# Shaping a nanobody against a HicA family toxin

The surface this nanobody covers on its target, an addiction module toxin of the HicA family, spans helices, strands and loops, mixing hydrophobic side chains with charged ones. The structures are models, so every effect on binding is a prediction rather than a measurement.

Target sequence: MSIVPMVKPKELIKVLLKAGFKIIRQTGSHVRLERQFDRSIRVTVPIHNNDLPRRLLMDILKQAGLTVEKLKELL

Starting nanobody: EVQLVESGGGVVQPGRSLRLSCAASGFTSKDDLIHWVRQAPGKGLEWIGNIGSKGTTVYNPSLKSLVTISRDDSTNTLYLQMNSLRAEDTAIYYCAKIVLRIDDWEDPTYTIYWGKGTLVTVSS

Folding the sequences together gives this model.
Amino acid sequence: MSIVPMVKPKELIKVLLKAGFKIIRQTGSHVRLERQFDRSIRVTVPIHNNDLPRRLLMDILKQAGLTVEKLKELL
Amino acid sequence: EVQLVESGGGVVQPGRSLRLSCAASGFTSKDDLIHWVRQAPGKGLEWIGNIGSKGTTVYNPSLKSLVTISRDDSTNTLYLQMNSLRAEDTAIYYCAKIVLRIDDWEDPTYTIYWGKGTLVTVSS
């Protein structure tokens, strides 16, 4: 069983950029990203200094089409 | 000087399989993802999936059962295996690499390197 790492919003955004997402909109509380080659694949990451709750992290990974394994590779 | 060259396209009958190749060179980044992307006539780009230097693949969920991405590290060549091809799979197929030049989430900068593309026509 793989351990799900503790991940801050900025770390997740960098992972998403490395995975081929681009930032399309940034507010004071959220960053919205789309996959560069398919606009139908979209995610939103909240901006704060705390680690993302595990459930939220897993939801974002699912929306992005990423696995925990890929997340660990790109951190 | 990232270089990507696709090959293996052509005319194929529906229901058949086809394997495309992408010869890759000119990069040594730790984040060594190569993407497969296609564009059908009159349509936008559709992301197929990617593969990293460790061989981990990620697929577009709508295409996951239809395609397999692999790589041969000895030749630095990527492959896209497509099965049970349909007319809607007719497209130009590209491999692509995104280089994240500035990874600050507040001001990221990217360069996208594309191959020339290889045409796949699924026709009876």
């Amino acid at each position: 069983m793989s351990i799900v790492p503790m991940v801050k919003p900025k770390e997740l955004i960098k992972v998403l950029l490395k995975a081929g997402f681009k930032i399309i909109r940034q507010t004071g509380s959220h960053v919205r990203l789309e996959r560069q080659f398919d606009r139908s694949i979209r995610v939103t990451v909240p901006i704060h200094n705390n680690d993302l709750p595990r459930r939220l992290l897993m939801d974002i990974l699912k929306q992005a089409g990423l696995t925990v394994e890929k997340l660990k590779e790109l951190l | 000087e990232v270089q990507l060259v696709e090959s293996g396209g052509g005319v194929v009958q529906p229901g058949r399989s086809l394997r495309l190749s992408c010869a890759a060179s000119g990069f040594t980044s730790k984040d060594d993802l190569i993407h497969w992307v296609r564009q059908a006539p009159g349509k936008g780009l559709e992301w197929i999936g990617n593969i990293g230097s460790k061989g981990t693949t990620v697929y577009n969920p709508s295409l996951k059962s239809l395609v397999t991405i692999s790589r041969d590290d000895s030749t630095n060549t990527l492959y896209l295996q497509m099965n049970s091809l349909r007319a809607e799979d007719t497209a130009i197929y590209y491999c692509a690499k995104i280089v994240l030049r500035i990874d600050d989430w507040e001001d990221p900068t990217y360069t996208i390197y594309w191959g020339k593309g290889t045409l796949v026509t699924v026709s009876s």

Each candidate mutates the best design so far, and only improvements are carried forward.

## P108→Y

Binder P108, in CDR3, rests against target L17. The predicted effect of tyrosine on binding, judged against the starting design, is an improvement. Y108 keeps that contact, reaches target I23 and hydrogen-bonds to its backbone, probably anchoring the loop across a helix and a strand. The mutation stays.

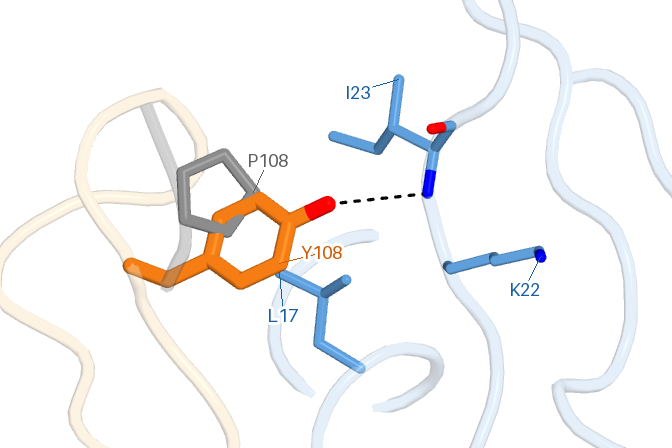
P108→Y beside target L17, K22 and I23, with the old side chain gray, the new one orange and target residues blue. Only one of the repeated predictions is pictured each time, with dashes for its possible hydrogen bonds; the text counts only contacts that most of the models share.

## Y108→W

Tryptophan replaces the tyrosine lying across target L17 and I23. This candidate is predicted to bind more loosely. W108 touches both residues but lacks the backbone hydrogen bond, suggesting that a larger ring cannot substitute for a well-placed hydroxyl.

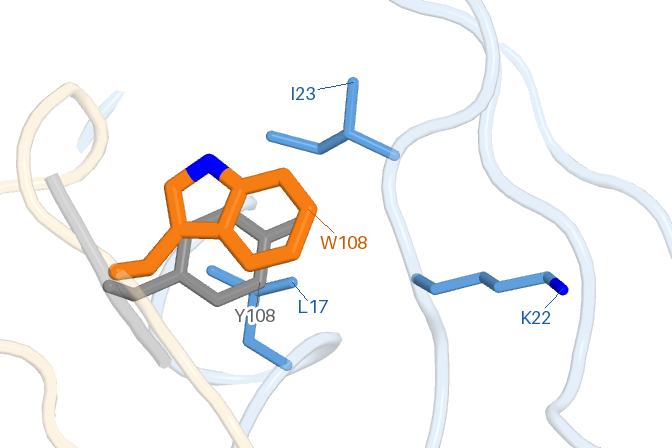
Y108→W beside target L17, K22 and I23.

## K54→R + I112→V

K54 in CDR2 grazes target E73, while I112 in CDR3 leans on target F37. The modelled grip loosens. R54 settles against E73 and V112 still meets F37, so the contacts do not explain the loss.

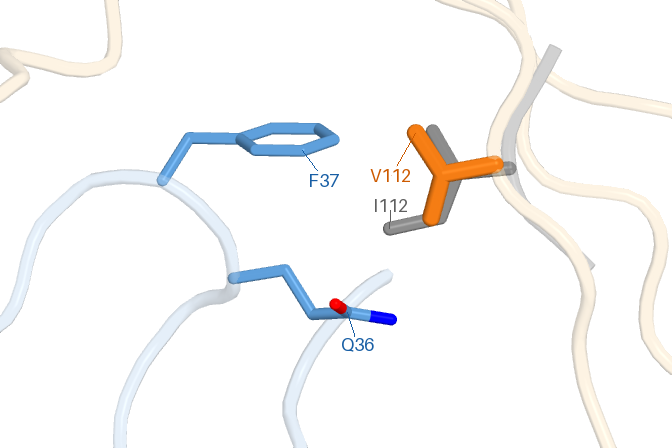
I112→V beside target Q36 and F37.

## L33→W + I102→F

L33 in CDR1 touches target A19, and I102 in CDR3 touches target K14. Versus the best design so far, this candidate is expected to be the weaker binder. W33 trades A19 for target K70 and L74, and F102 adds target L17. Binder W47 loses its hold on target D38, so the added bulk may disturb the fit elsewhere.

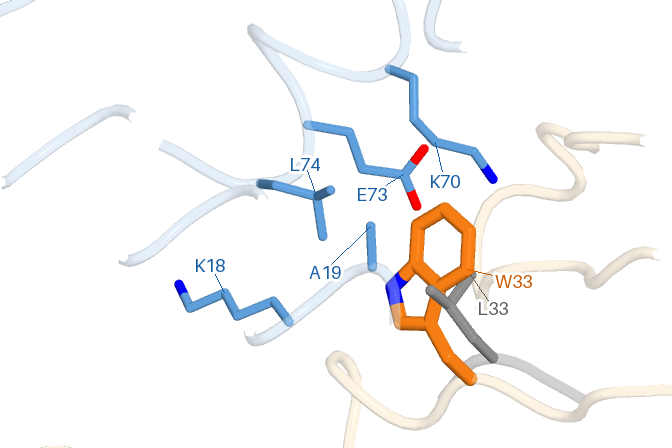
L33→W among target K18, A19, K70, E73 and L74.

## L100→I + I102→V

In CDR3, L100 lies against target L17 and K18, and I102 against K14 on the same helix. The computed effect on binding is a reduction. Both positions keep their partners and V102 adds L17, but binder W47 again loses target D38. The altered side-chain shapes may subtly reseat the nanobody.

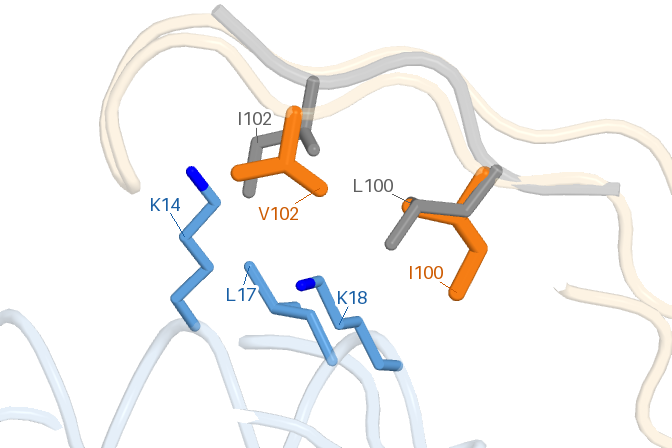
L100→I + I102→V beside target K14, L17 and K18.

## A96→F

A96, at the base of CDR3, touches target F37. With phenylalanine here, the nanobody is predicted to bind far more loosely. No reliable bound arrangement emerges, plausibly because the new ring fills space that F37 needs.

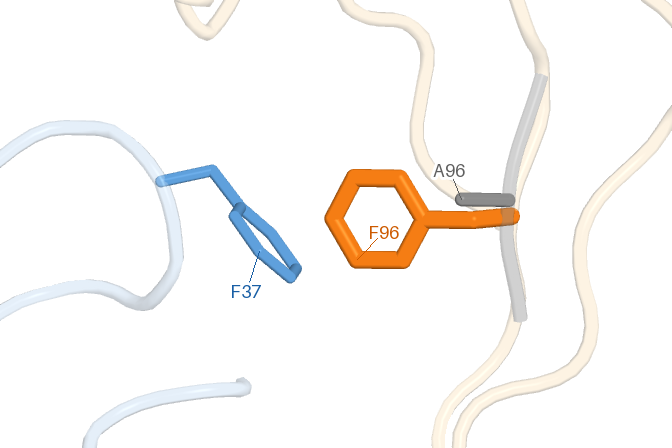
A96→F beside target F37.

## Y108→K + Y110→F

In CDR3, Y108 holds target L17 and I23, and Y110 rests on target Q36. The predicted grip loosens greatly. The modelled complex is too uncertain to interpret. Losing the ring and hydrogen bond at 108 is a plausible cause, although the two mutations are not separated.

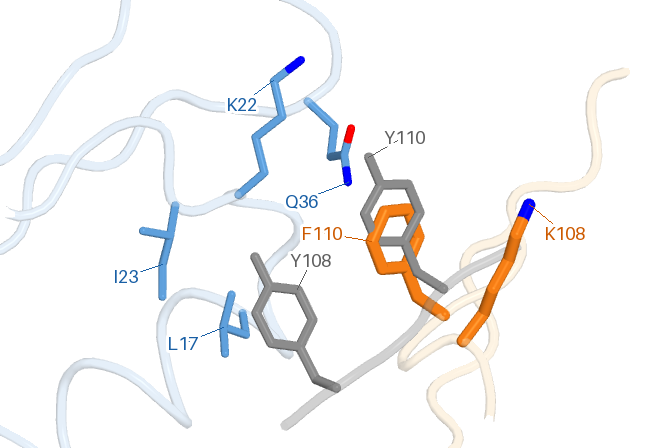
Y108→K + Y110→F, laid onto the earlier design's pose, beside target L17, K22, I23 and Q36.

## G52→Y + V58→Y

In CDR2, G52 only brushes target K70, while V58 contacts target L66 and K70. This candidate is predicted to be weaker than the best design so far. Y58 keeps those partners, and Y52 meets target A19, K70 and L74, hydrogen-bonding to the A19 backbone. However, binder L33 and W47 lose contacts, suggesting that the rings fit at their neighbours' expense.

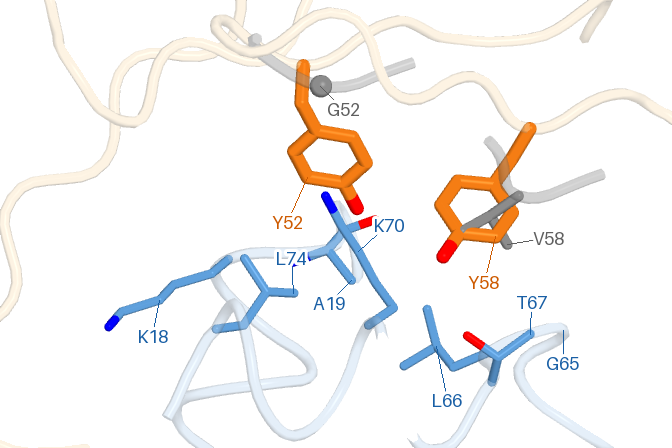
G52→Y + V58→Y among target residues including A19, L66, K70 and L74.

## L33→S + Y110→S

Serines replace CDR1 L33, which touches target A19, and CDR3 Y110, which touches target Q36. The predicted effect on binding is a large improvement. The serines scarcely reach the target, but binder D31 now meets target K18, and binder N50 hydrogen-bonds to the A19 backbone. Although some other contacts disappear, removing bulk may let the surfaces settle together. Both mutations stay, and neither can be credited alone.

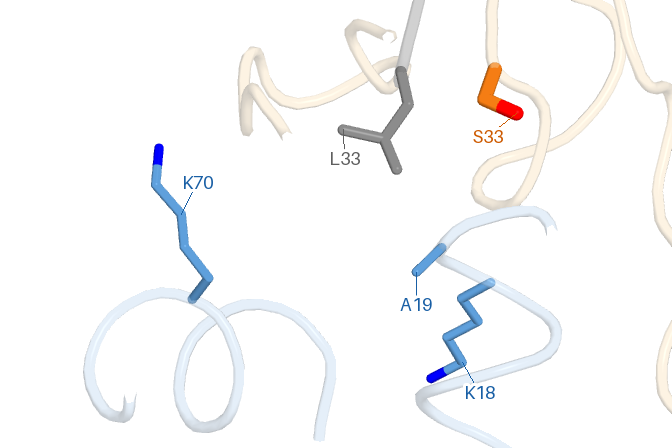
L33→S beside target K18, A19 and K70.

## T56→A + E106→L

T56 in CDR2 hydrogen-bonds to target E73 and touches L74, while E106 in CDR3 hydrogen-bonds to target Q26. This candidate is modelled to bind more loosely. A56 contacts target K70 and bonds to it through its own backbone, while L106 finds no lasting partner. Neither new side chain can hydrogen-bond, and binder T57 loses its bonds to K70, which may explain the decline.

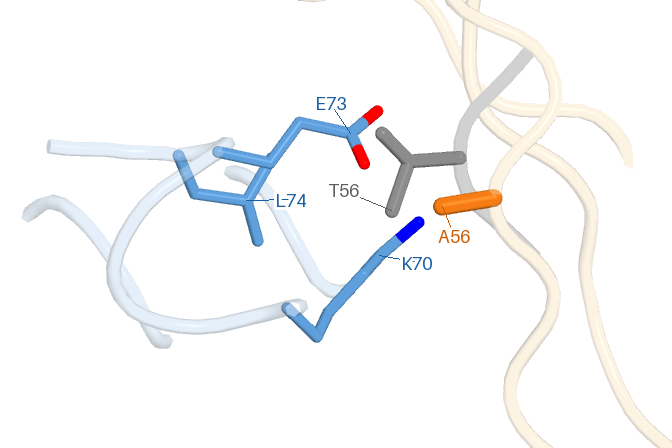
T56→A beside target K70, E73 and L74.

## I98→F + L100→Y

In CDR3, I98 sits against target Q36 and F37, and L100 against target L17 and K18. The computed grip loosens sharply. F98 keeps its partners and Y100 bonds to the backbone of target F21, but the nanobody shifts, taking its H35 and W47 off F37. The rings are probably too bulky for the earlier arrangement.

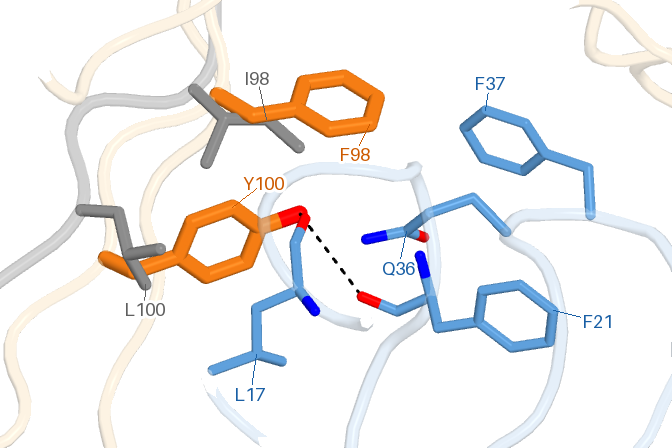
I98→F + L100→Y beside target L17, F21, Q36 and F37, with the old binder laid onto the new pose.

## E106→L

Binder E106, which hydrogen-bonds to target Q26, now changes alone. Versus the best design so far, this candidate is predicted to bind about equally well. L106 merely skims target I23 and Q26, so that bond appears dispensable, implicating T56→A in the earlier pair. E106 stays.

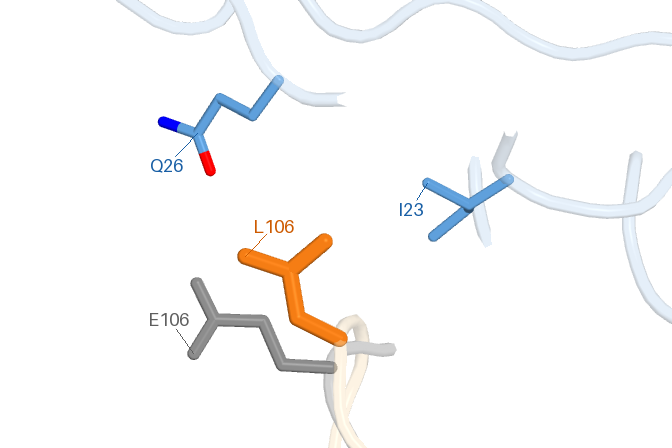
E106→L beside target I23 and Q26.

## D104→P + Y108→F

In CDR3, D104 grazes target K14, while Y108 touches target L17 and bonds to the I23 backbone. The predicted effect on binding is a large reduction. P104 has no stable contact, F108 meets target I13 and I23 without the bond, and the nanobody shifts. The missing hydroxyl, proline's constraint on the loop, or both could be responsible.

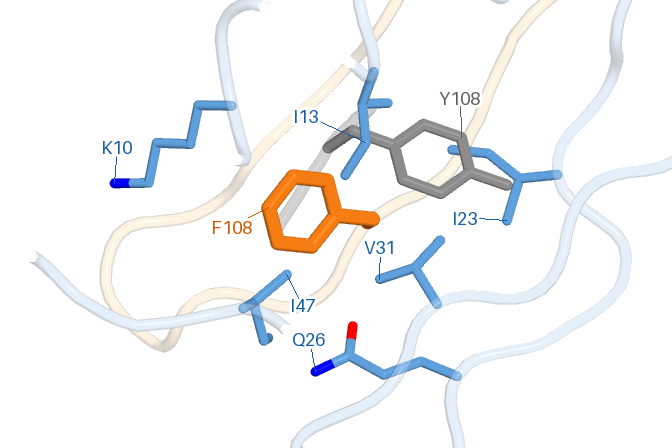
Y108→F among target residues including I13, I23 and V31, with the old binder laid onto the new pose.

## V58→I + D103→K

V58 in CDR2 touches target L66, whereas D103 in CDR3 has no consistent partner. This candidate is predicted to bind more tightly. The longer I58 reaches target A19 as well as L66, and K103 remains unengaged. Better hydrophobic filling is plausible, but the charge reversal could also contribute. Both mutations stay.

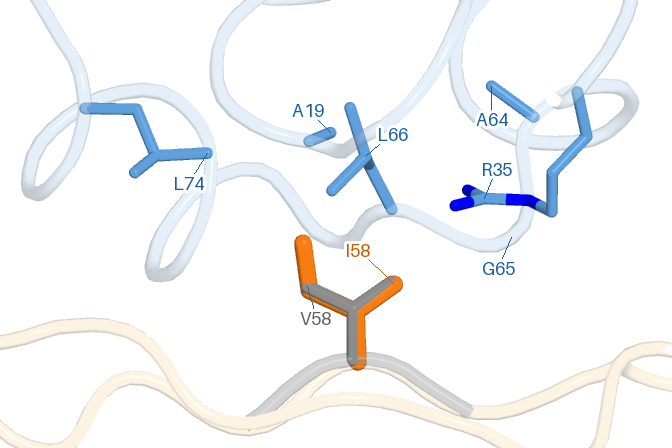
V58→I among target residues including A19, G65 and L66.

## Y59→E

Y59 in CDR2 makes only glancing contact with target G65. With glutamate, the modelled grip neither tightens nor loosens appreciably. E59 is just as peripheral, which probably explains the tolerance for such different chemistry. Y59 stays.

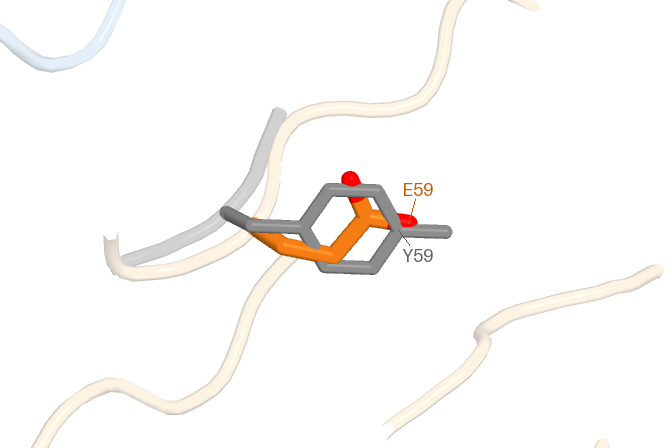
Y59→E, with no target residue close enough to be drawn.

## N50→H + T56→S

In CDR2, N50 hydrogen-bonds to the backbone of target A19, while T56 touches target K70 and bonds to E73. Against the best design so far, this is the weaker predicted binder. Both new residues bond to K70, and S56 retains E73. However, the A19 bond disappears and binder T57 loses its bonds to K70, so the new interactions may simply displace better ones.

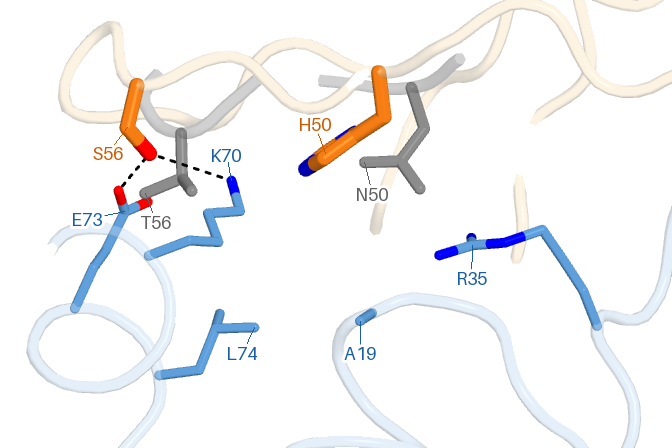
N50→H + T56→S among target A19, R35, K70, E73 and L74.

## I112→V

I112 in CDR3 lies against target Q36 and F37. The computed effect of valine on binding is about neutral. V112 keeps F37, and a new hydrogen bond from binder S110 to Q36 may offset the lost contact. This makes K54→R the likelier liability in the earlier pair, although the surrounding design has since changed. I112 stays.

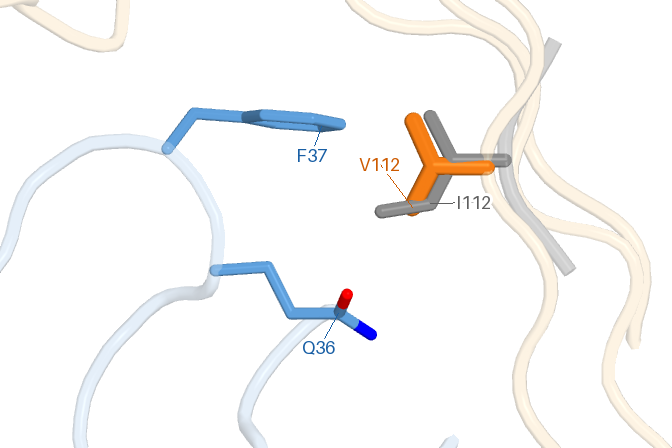
I112→V beside target Q36 and F37.

## The resulting design

The best design overall carries L33→S + V58→I + D103→K + P108→Y + Y110→S and is predicted to bind far better than the starting nanobody, with a confidently modelled interface.

Final sequence: EVQLVESGGGVVQPGRSLRLSCAASGFTSKDDSIHWVRQAPGKGLEWIGNIGSKGTTIYNPSLKSLVTISRDDSTNTLYLQMNSLRAEDTAIYYCAKIVLRIKDWEDYTSTIYWGKGTLVTVSS

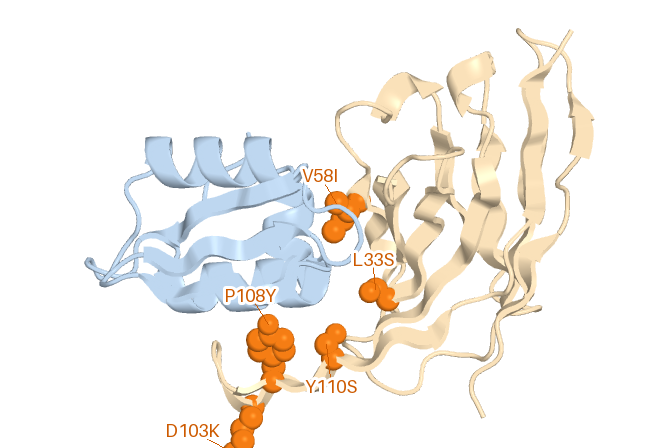
The whole final complex, with the target pale blue, the binder pale orange and side chains that differ from the start as orange spheres.

## What this target wants from a binder

The predictions favor a snug pocket around target F37, formed by binder H35, V37, W47, A96, I98, I112 and W114. They favor keeping position 96 small, while 112 accepts isoleucine or valine.

Along the target helix bearing K14, L17 and K18, the models prefer the binder's aliphatic L100 and I102. Beside them, binder W105 makes broad contact, though it is never varied. Position 108 does best as tyrosine, whose ring covers target L17 and I23 while its hydroxyl reaches the I23 backbone.

In CDR2, the favored arrangement has N50 bonding to the backbone of target A19, T56 and T57 bonding to target E73 and K70 respectively, and hydrophobic I58, tested only alongside K103, against target A19 and L66. Small serines at binder positions 33 and 110 are favored as a pair, while 59 and 106 tolerate the changes tried.

The predictions argue against new aromatic bulk in this interface, with tyrosine at 108 the exception, and against gaining local contacts at the cost of the hold on the target loop carrying F37 and D38.